# Reading a Lysine-Rich Edge: An Antibody Fv Against a Carboxydothermus Ligase Fragment

The site in this study posed a mixed chemical problem. Hydrophobic target residues (V45, L49, I65, P67, I89) lay among lysines (K42, K63, K64, K87) and acids (E46, D69, E86). A binder had to cover the greasy patches while answering charges of both signs. The target was a truncated long-chain-fatty-acid–CoA ligase from Carboxydothermus, possibly a single domain of the enzyme. Nothing was measured at the bench: the structures were computed, and each effect was judged by how a structure prediction model rated the interface.

Target sequence: MTPREIEDVFYEYAEVLDVAVVGINEPLATENAVAFVVLKDKAYVEKLLEFCRTKLPPRYIPKKIIPVDFIPKTKTGKVLFGELKEKAI

The binder was an antibody Fv, with its heavy chain marked H: and its light chain L:. Residues are numbered sequentially along each chain. Each step altered the incumbent, the best design up to that point.

Starting design: VH: QVQLVQSGAEVKKPGSSVKVSCKASGGTLNSDGISWVRQAPGQGLEWMGGITWIYGTTNYAQKFQGRVTITADESTSTAYMELSSLRSEDTAVYYCAREGEYLDVASGLIAIFNDIWGQGTTVTVSS VL: QSALTQPASVSASPGQSITISCTGTSSDVSSLRSVSWYQQHPGKAPKLLIFDTSSRPSGVSHRFSGSKSGNTASLTISGLQAEDEADYYCSSDISSYQNVFGTGTKVTVL

## CDR-H2 beside the target's K42 and P67

Step 1 paired two mutations at neighbouring positions, H:W53P and H:I54L. The modelled reading was a probable loss in affinity, and the incumbent stayed. H:W53 had packed on target K42, P67 and V68, and H:I54 on P67; neither replacement kept a steady contact. New contacts from H:S31, H:E101 and H:I110 did not make up for this. Proline's small, non-aromatic side chain may have covered too little surface, but the pair left the blame undivided.

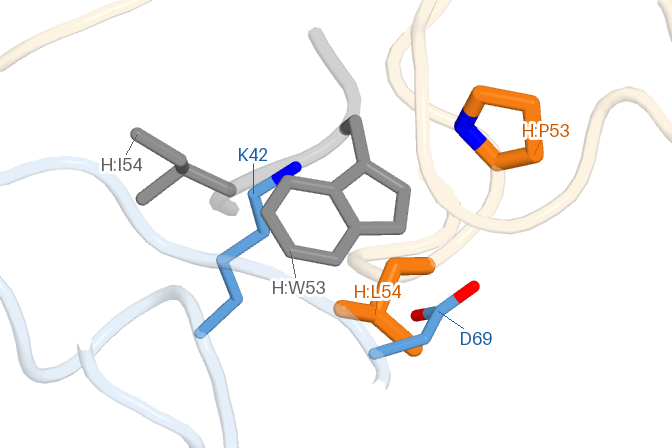
H:W53P and H:I54L, with the old side chains in gray, the new ones in orange and target residues K42 and D69 in blue; the old binder is laid onto the new pose. In every panel, a dashed line is a polar contact in that particular model; the text counts only contacts that most of the models share.

## CDR-H3 along the target's strand

Step 2 made the mutation H:L103R. It was predicted to hurt binding badly, and the incumbent was kept. H:L103 had packed on target V45, E46, L49 and I65, and its backbone was hydrogen-bonded to that of I65. The model could not place the variant reliably, so its new contacts cannot be read. A likely reason is that a charged side chain suited this largely hydrophobic pocket poorly.

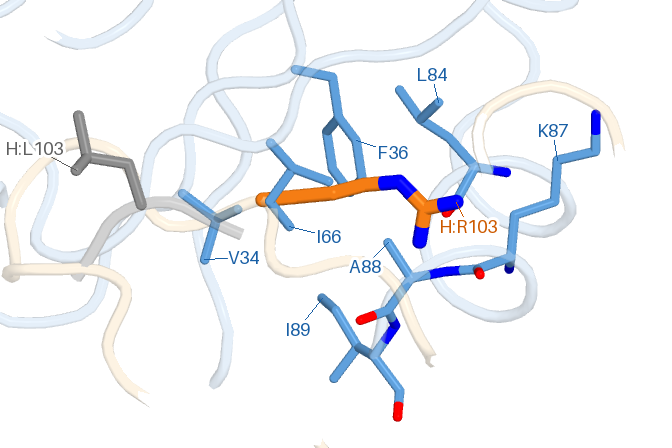
H:L103R laid onto the earlier design's pose, near target residues including F36, I66, K87 and I89.

Step 3 combined H:V105Q with H:G108N. Bearing both substitutions, the binder was expected to bind the target far less strongly, and the incumbent stood. H:V105 had packed on target L49, I61, K63, K64 and I65, with backbone hydrogen bonds to R53 and K63. H:G108 had only grazed E46 and L49. The variant had no dependable pose. Polar glutamine may have been a poor substitute for valine, though the asparagine could equally have done the damage.

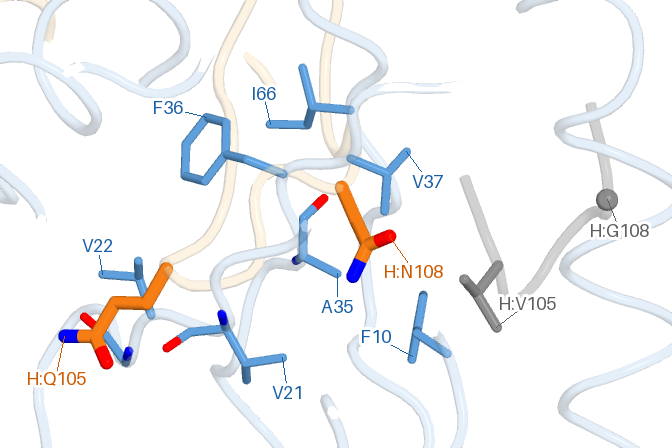
H:V105Q and H:G108N laid onto the earlier design's pose, near target residues including F10, V22, F36 and I66.

## The light-chain edge and its heavy-chain neighbours

Step 4 turned to CDR-L2 with L:S55G. Judged against the incumbent, the variant's modelled hold on the target was looser, so the serine was retained. L:S55 had made only marginal contact with target K64, and glycine made none that lasted, while nearby L:P57 began to pack on I89. Glycine lacks a polar side chain and loosens the backbone, and either could have contributed; the small contact change explains little by itself.

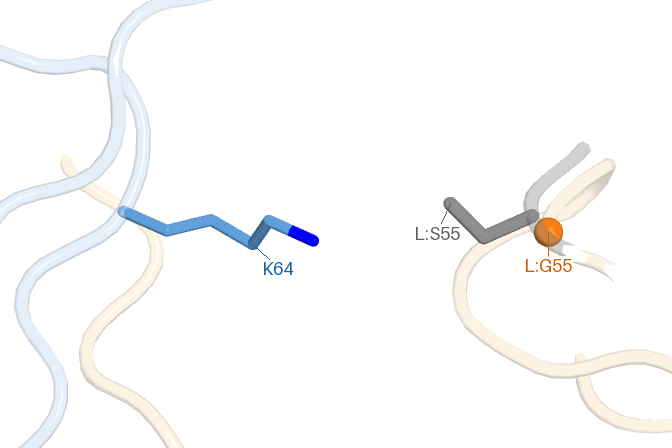
L:S55G beside target residue K64.

Step 5 joined H:G108R in CDR-H3 to L:F51L, a light-chain framework mutation. With both made, binding was predicted to be much poorer, and neither was carried forward. H:G108 had lain lightly against target E46 and L49, while L:F51 had packed on I89. The variant's placement was too uncertain for its contacts to be trusted. Arginine's bulk in place of glycine is one plausible cause, but the loss of the aromatic ring was not tested separately.

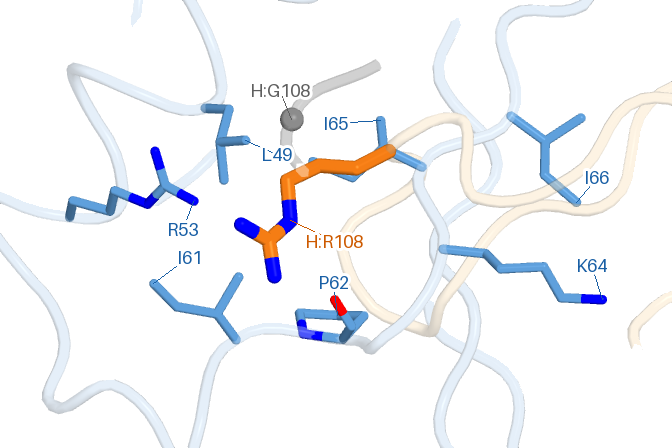
H:G108R laid onto the earlier design's pose, near target residues including L49, R53, K64 and I65.

Step 6 kept H:G108R but paired it with H:Y55F in CDR-H2. The double variant, set against the incumbent, was predicted to be a much weaker binder, and the incumbent remained. H:Y55 had packed on target A43 and E46 and hydrogen-bonded to E46. Phenylalanine cannot make that side-chain hydrogen bond, but the arginine was again present and the pose again unreliable, so the effect could not be assigned to either mutation.

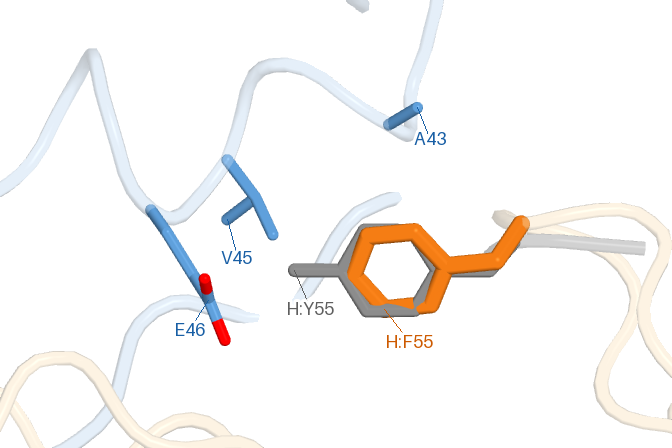
H:Y55F laid onto the earlier design's pose, near target residues A43, V45 and E46.

## CDR-H2 facing the target's helix

Step 7 tested H:Y55I alone. The modelled reading was probably no real difference, and the incumbent kept its tyrosine. Isoleucine made no steady contact, so the packing on target A43 and E46 and the hydrogen bond to E46 were gone. H:Y102 also stopped packing on I66. That these losses cost so little suggests the tyrosine's contacts carried limited weight.

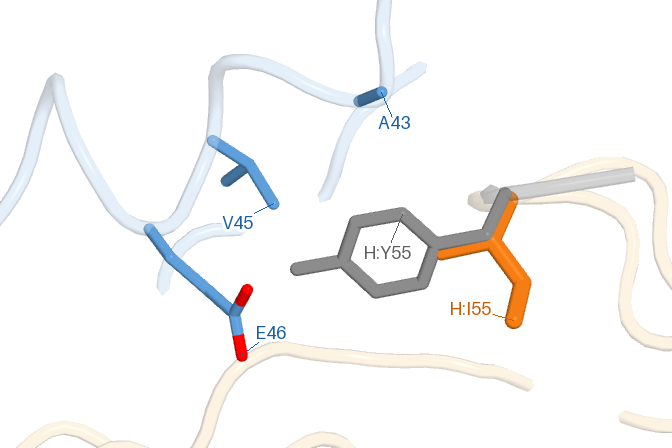
H:Y55I near target residues A43, V45 and E46.

Step 8 made H:W53L. This mutation was predicted to hurt binding, and the tryptophan stayed. Its packing on target K42, P67 and V68 disappeared, leucine found no steady partner, and H:I54 lost its grip on P67. H:S31 gained a backbone hydrogen bond to K42, and H:I110 packed on E46, without rescuing the design. Leucine is greasy but smaller than tryptophan and has no aromatic face, which may be why it fell short.

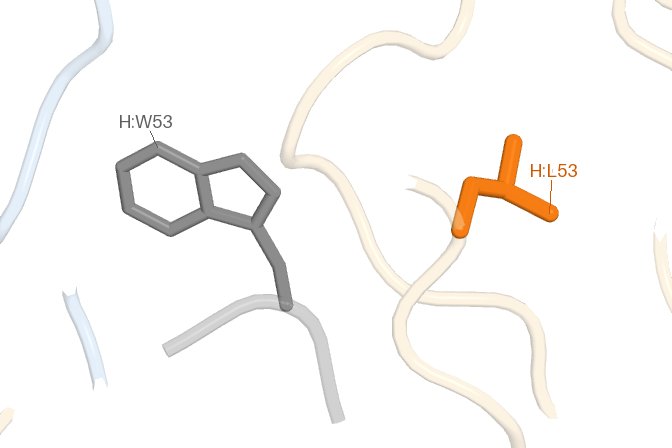
H:W53L, with the old binder laid onto the new pose; no target residue lies close enough to be drawn.

Step 9 made H:I54L alone. Bearing it, the binder was expected to bind less strongly, and isoleucine was kept. The packing of H:I54 on target P67 vanished, as did that of H:W53 on V68 and the hydrogen bond from H:Y55 to E46. Leucine matches isoleucine in size and greasiness, so the difference in side-chain shape is the likeliest cause.

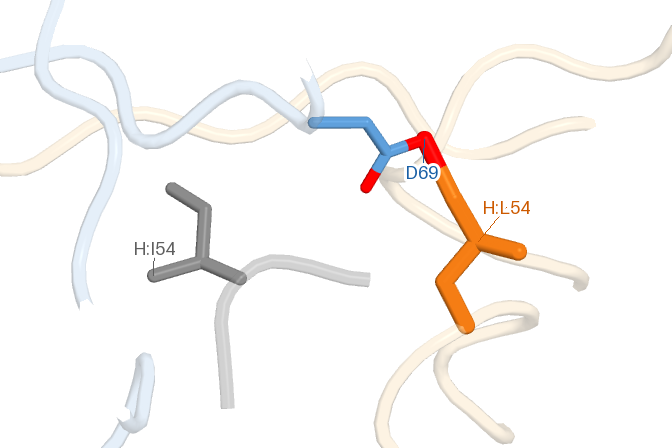
H:I54L near target residue D69, with the old binder laid onto the new pose.

Step 10 returned to position 55 with H:Y55L. Judged against the incumbent, the variant's predicted hold was firmer, and H:Y55L became part of the new incumbent. The listed contacts do not explain this. Like isoleucine, leucine made no steady contact, and the same packing and hydrogen bond were lost, along with the packing of H:Y102 on target I66.

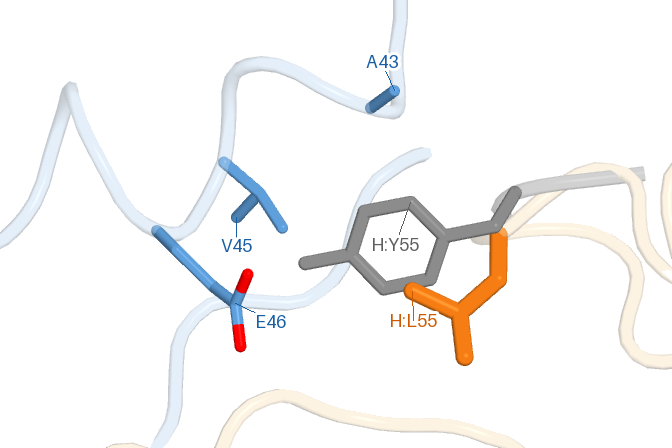
H:Y55L near target residues A43, V45 and E46.

## From CDR-H1 back to the core

Step 11 made H:N30S in CDR-H1. Binding was predicted to be comparable, and the incumbent kept its asparagine. Both side chains just brushed target D69. Both are also small, polar and uncharged, which fits the lack of any clear effect.

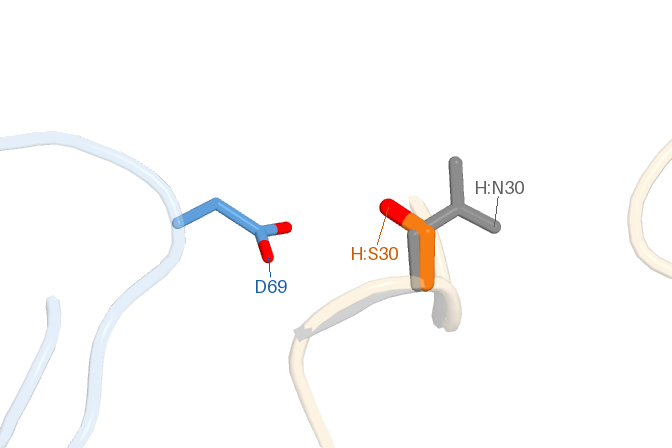
H:N30S near target residue D69.

Step 12 tried H:W53P by itself, now alongside L55. The variant was predicted to be a far weaker binder than the incumbent, and it was dropped. Packing on target K42, P67 and V68 shrank to a faint touch on K42, and L:D52 lost its salt bridge with K63. H:Y102 regained its packing on I66, to no overall benefit. As with leucine, the loss of a broad aromatic surface is a reasonable explanation.

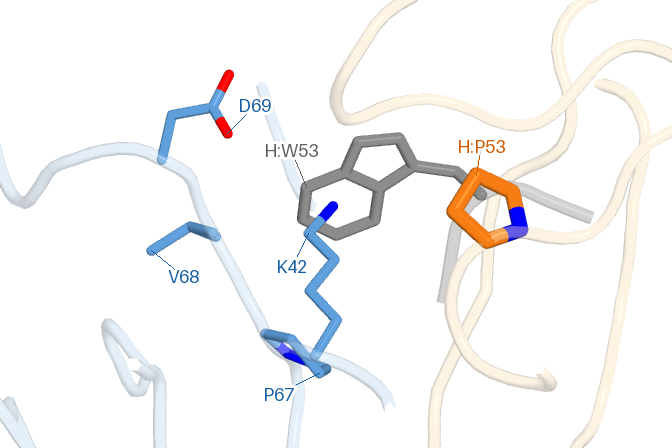
H:W53P near target residues K42, P67, V68 and D69.

Step 13 made H:L103I. The modelled reading was a probable loss in affinity, and a large one, so leucine remained. Isoleucine preserved the backbone hydrogen bond to target I65 and the packing on V45, but not the packing on E46, L49 and I65. With greasiness and size nearly unchanged, side-chain shape probably mattered here.

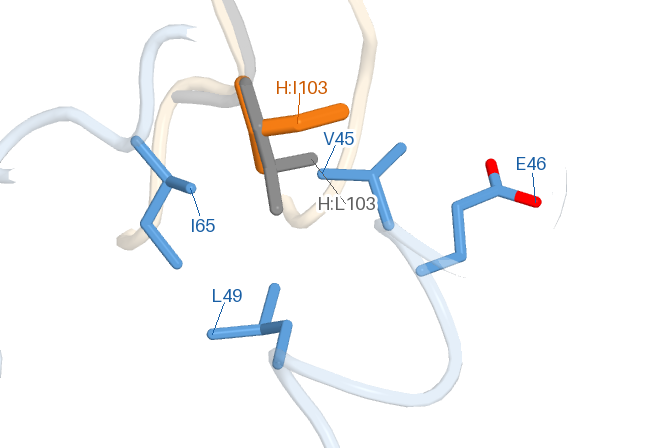
H:L103I near target residues V45, E46, L49 and I65.

## CDR-L3 and the target's far end

Step 14 made L:D93N in CDR-L3. It was predicted to help binding and was carried forward. Residue 93 had no steady target contact before or after. Nearby, however, L:S96 gained a hydrogen bond to target E46, while L:D52 lost its salt bridge with K63. Removing a negative charge from a loop that meets an acidic residue may have eased repulsion.

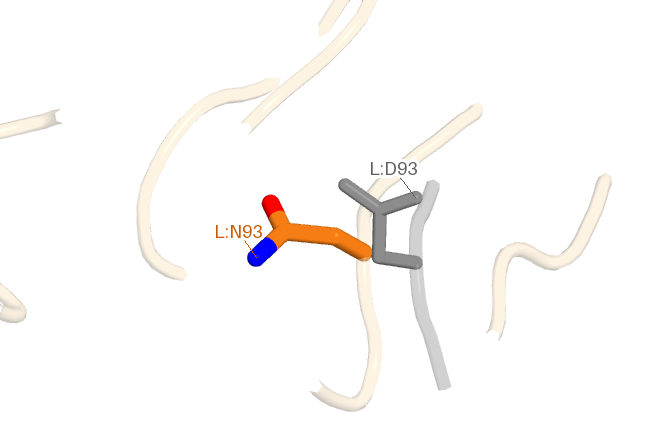
L:D93N, with no target residue close enough to be drawn.

Step 15 combined H:G100R in CDR-H3 with L:F51A in the light-chain framework. Bearing both, the binder was predicted to bind more strongly, and both were adopted. H:G100 had made no steady contact; arginine formed a salt bridge with target E86 and packed on K87, despite the like charge there. L:F51 had packed on I89, which alanine only skimmed. The side chain of L:S55 gained a hydrogen bond to the backbone of I89, and the backbone of H:S31 gained one to K87. The new salt bridge offers a plausible reason, but the two mutations were never separated.

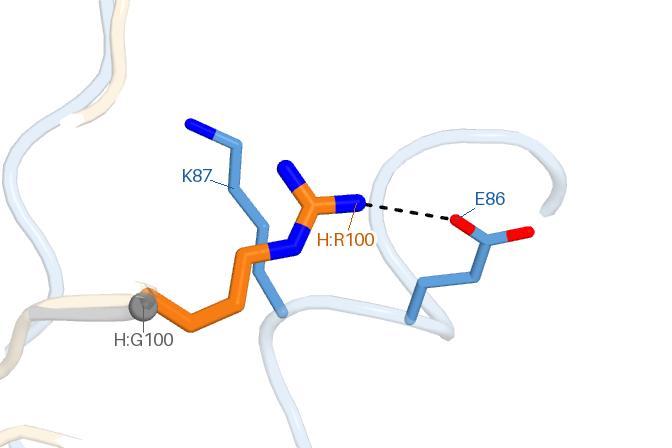
H:G100R near target residues E86 and K87.

The best design overall therefore carried H:Y55L, L:D93N, H:G100R and L:F51A, and its predicted binding was far better than the starting design's.

Final design: VH: QVQLVQSGAEVKKPGSSVKVSCKASGGTLNSDGISWVRQAPGQGLEWMGGITWILGTTNYAQKFQGRVTITADESTSTAYMELSSLRSEDTAVYYCAREREYLDVASGLIAIFNDIWGQGTTVTVSS VL: QSALTQPASVSASPGQSITISCTGTSSDVSSLRSVSWYQQHPGKAPKLLIADTSSRPSGVSHRFSGSKSGNTASLTISGLQAEDEADYYCSSNISSYQNVFGTGTKVTVL

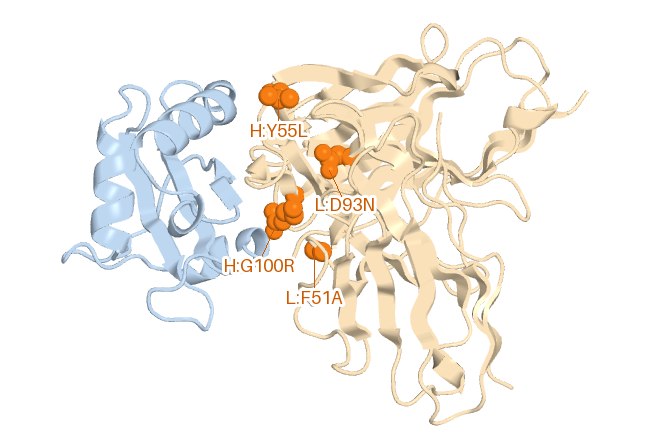
The whole complex, with the target in pale blue, the binder in pale orange and the side chains that differ from the start shown as orange spheres.

## What this target wants from a binder

The predictions favor a hydrophobic core in CDR-H3. Leucine at H:103 suits the pocket formed by target V45, E46, L49 and I65; arginine and even isoleucine were predicted to be much worse. Valine at H:105 fills the neighbouring surface and is best kept, although its only replacement was tested together with a change at H:108. Glycine at H:108 also looks prudent, since asparagine and arginine appeared only in failing pairs.

In CDR-H2, the predictions favor tryptophan at H:53, over target K42, P67 and V68, and isoleucine at H:54. At H:55, leucine was preferred and isoleucine was neutral against tyrosine, so a polar contact with E46 from that position seems dispensable.

Around this core, charges should be matched. L:D52 answers K63 and K64, H:D32 answers K87, and H:R100 answers E86. Arginine at H:100 and alanine at L:51 are favored as a pair, with their separate shares unknown. Serine at L:55 is worth keeping, and asparagine is preferred to aspartate at L:93. What to avoid, on these predictions, is a charge in the leucine pocket or a small side chain in place of the tryptophan.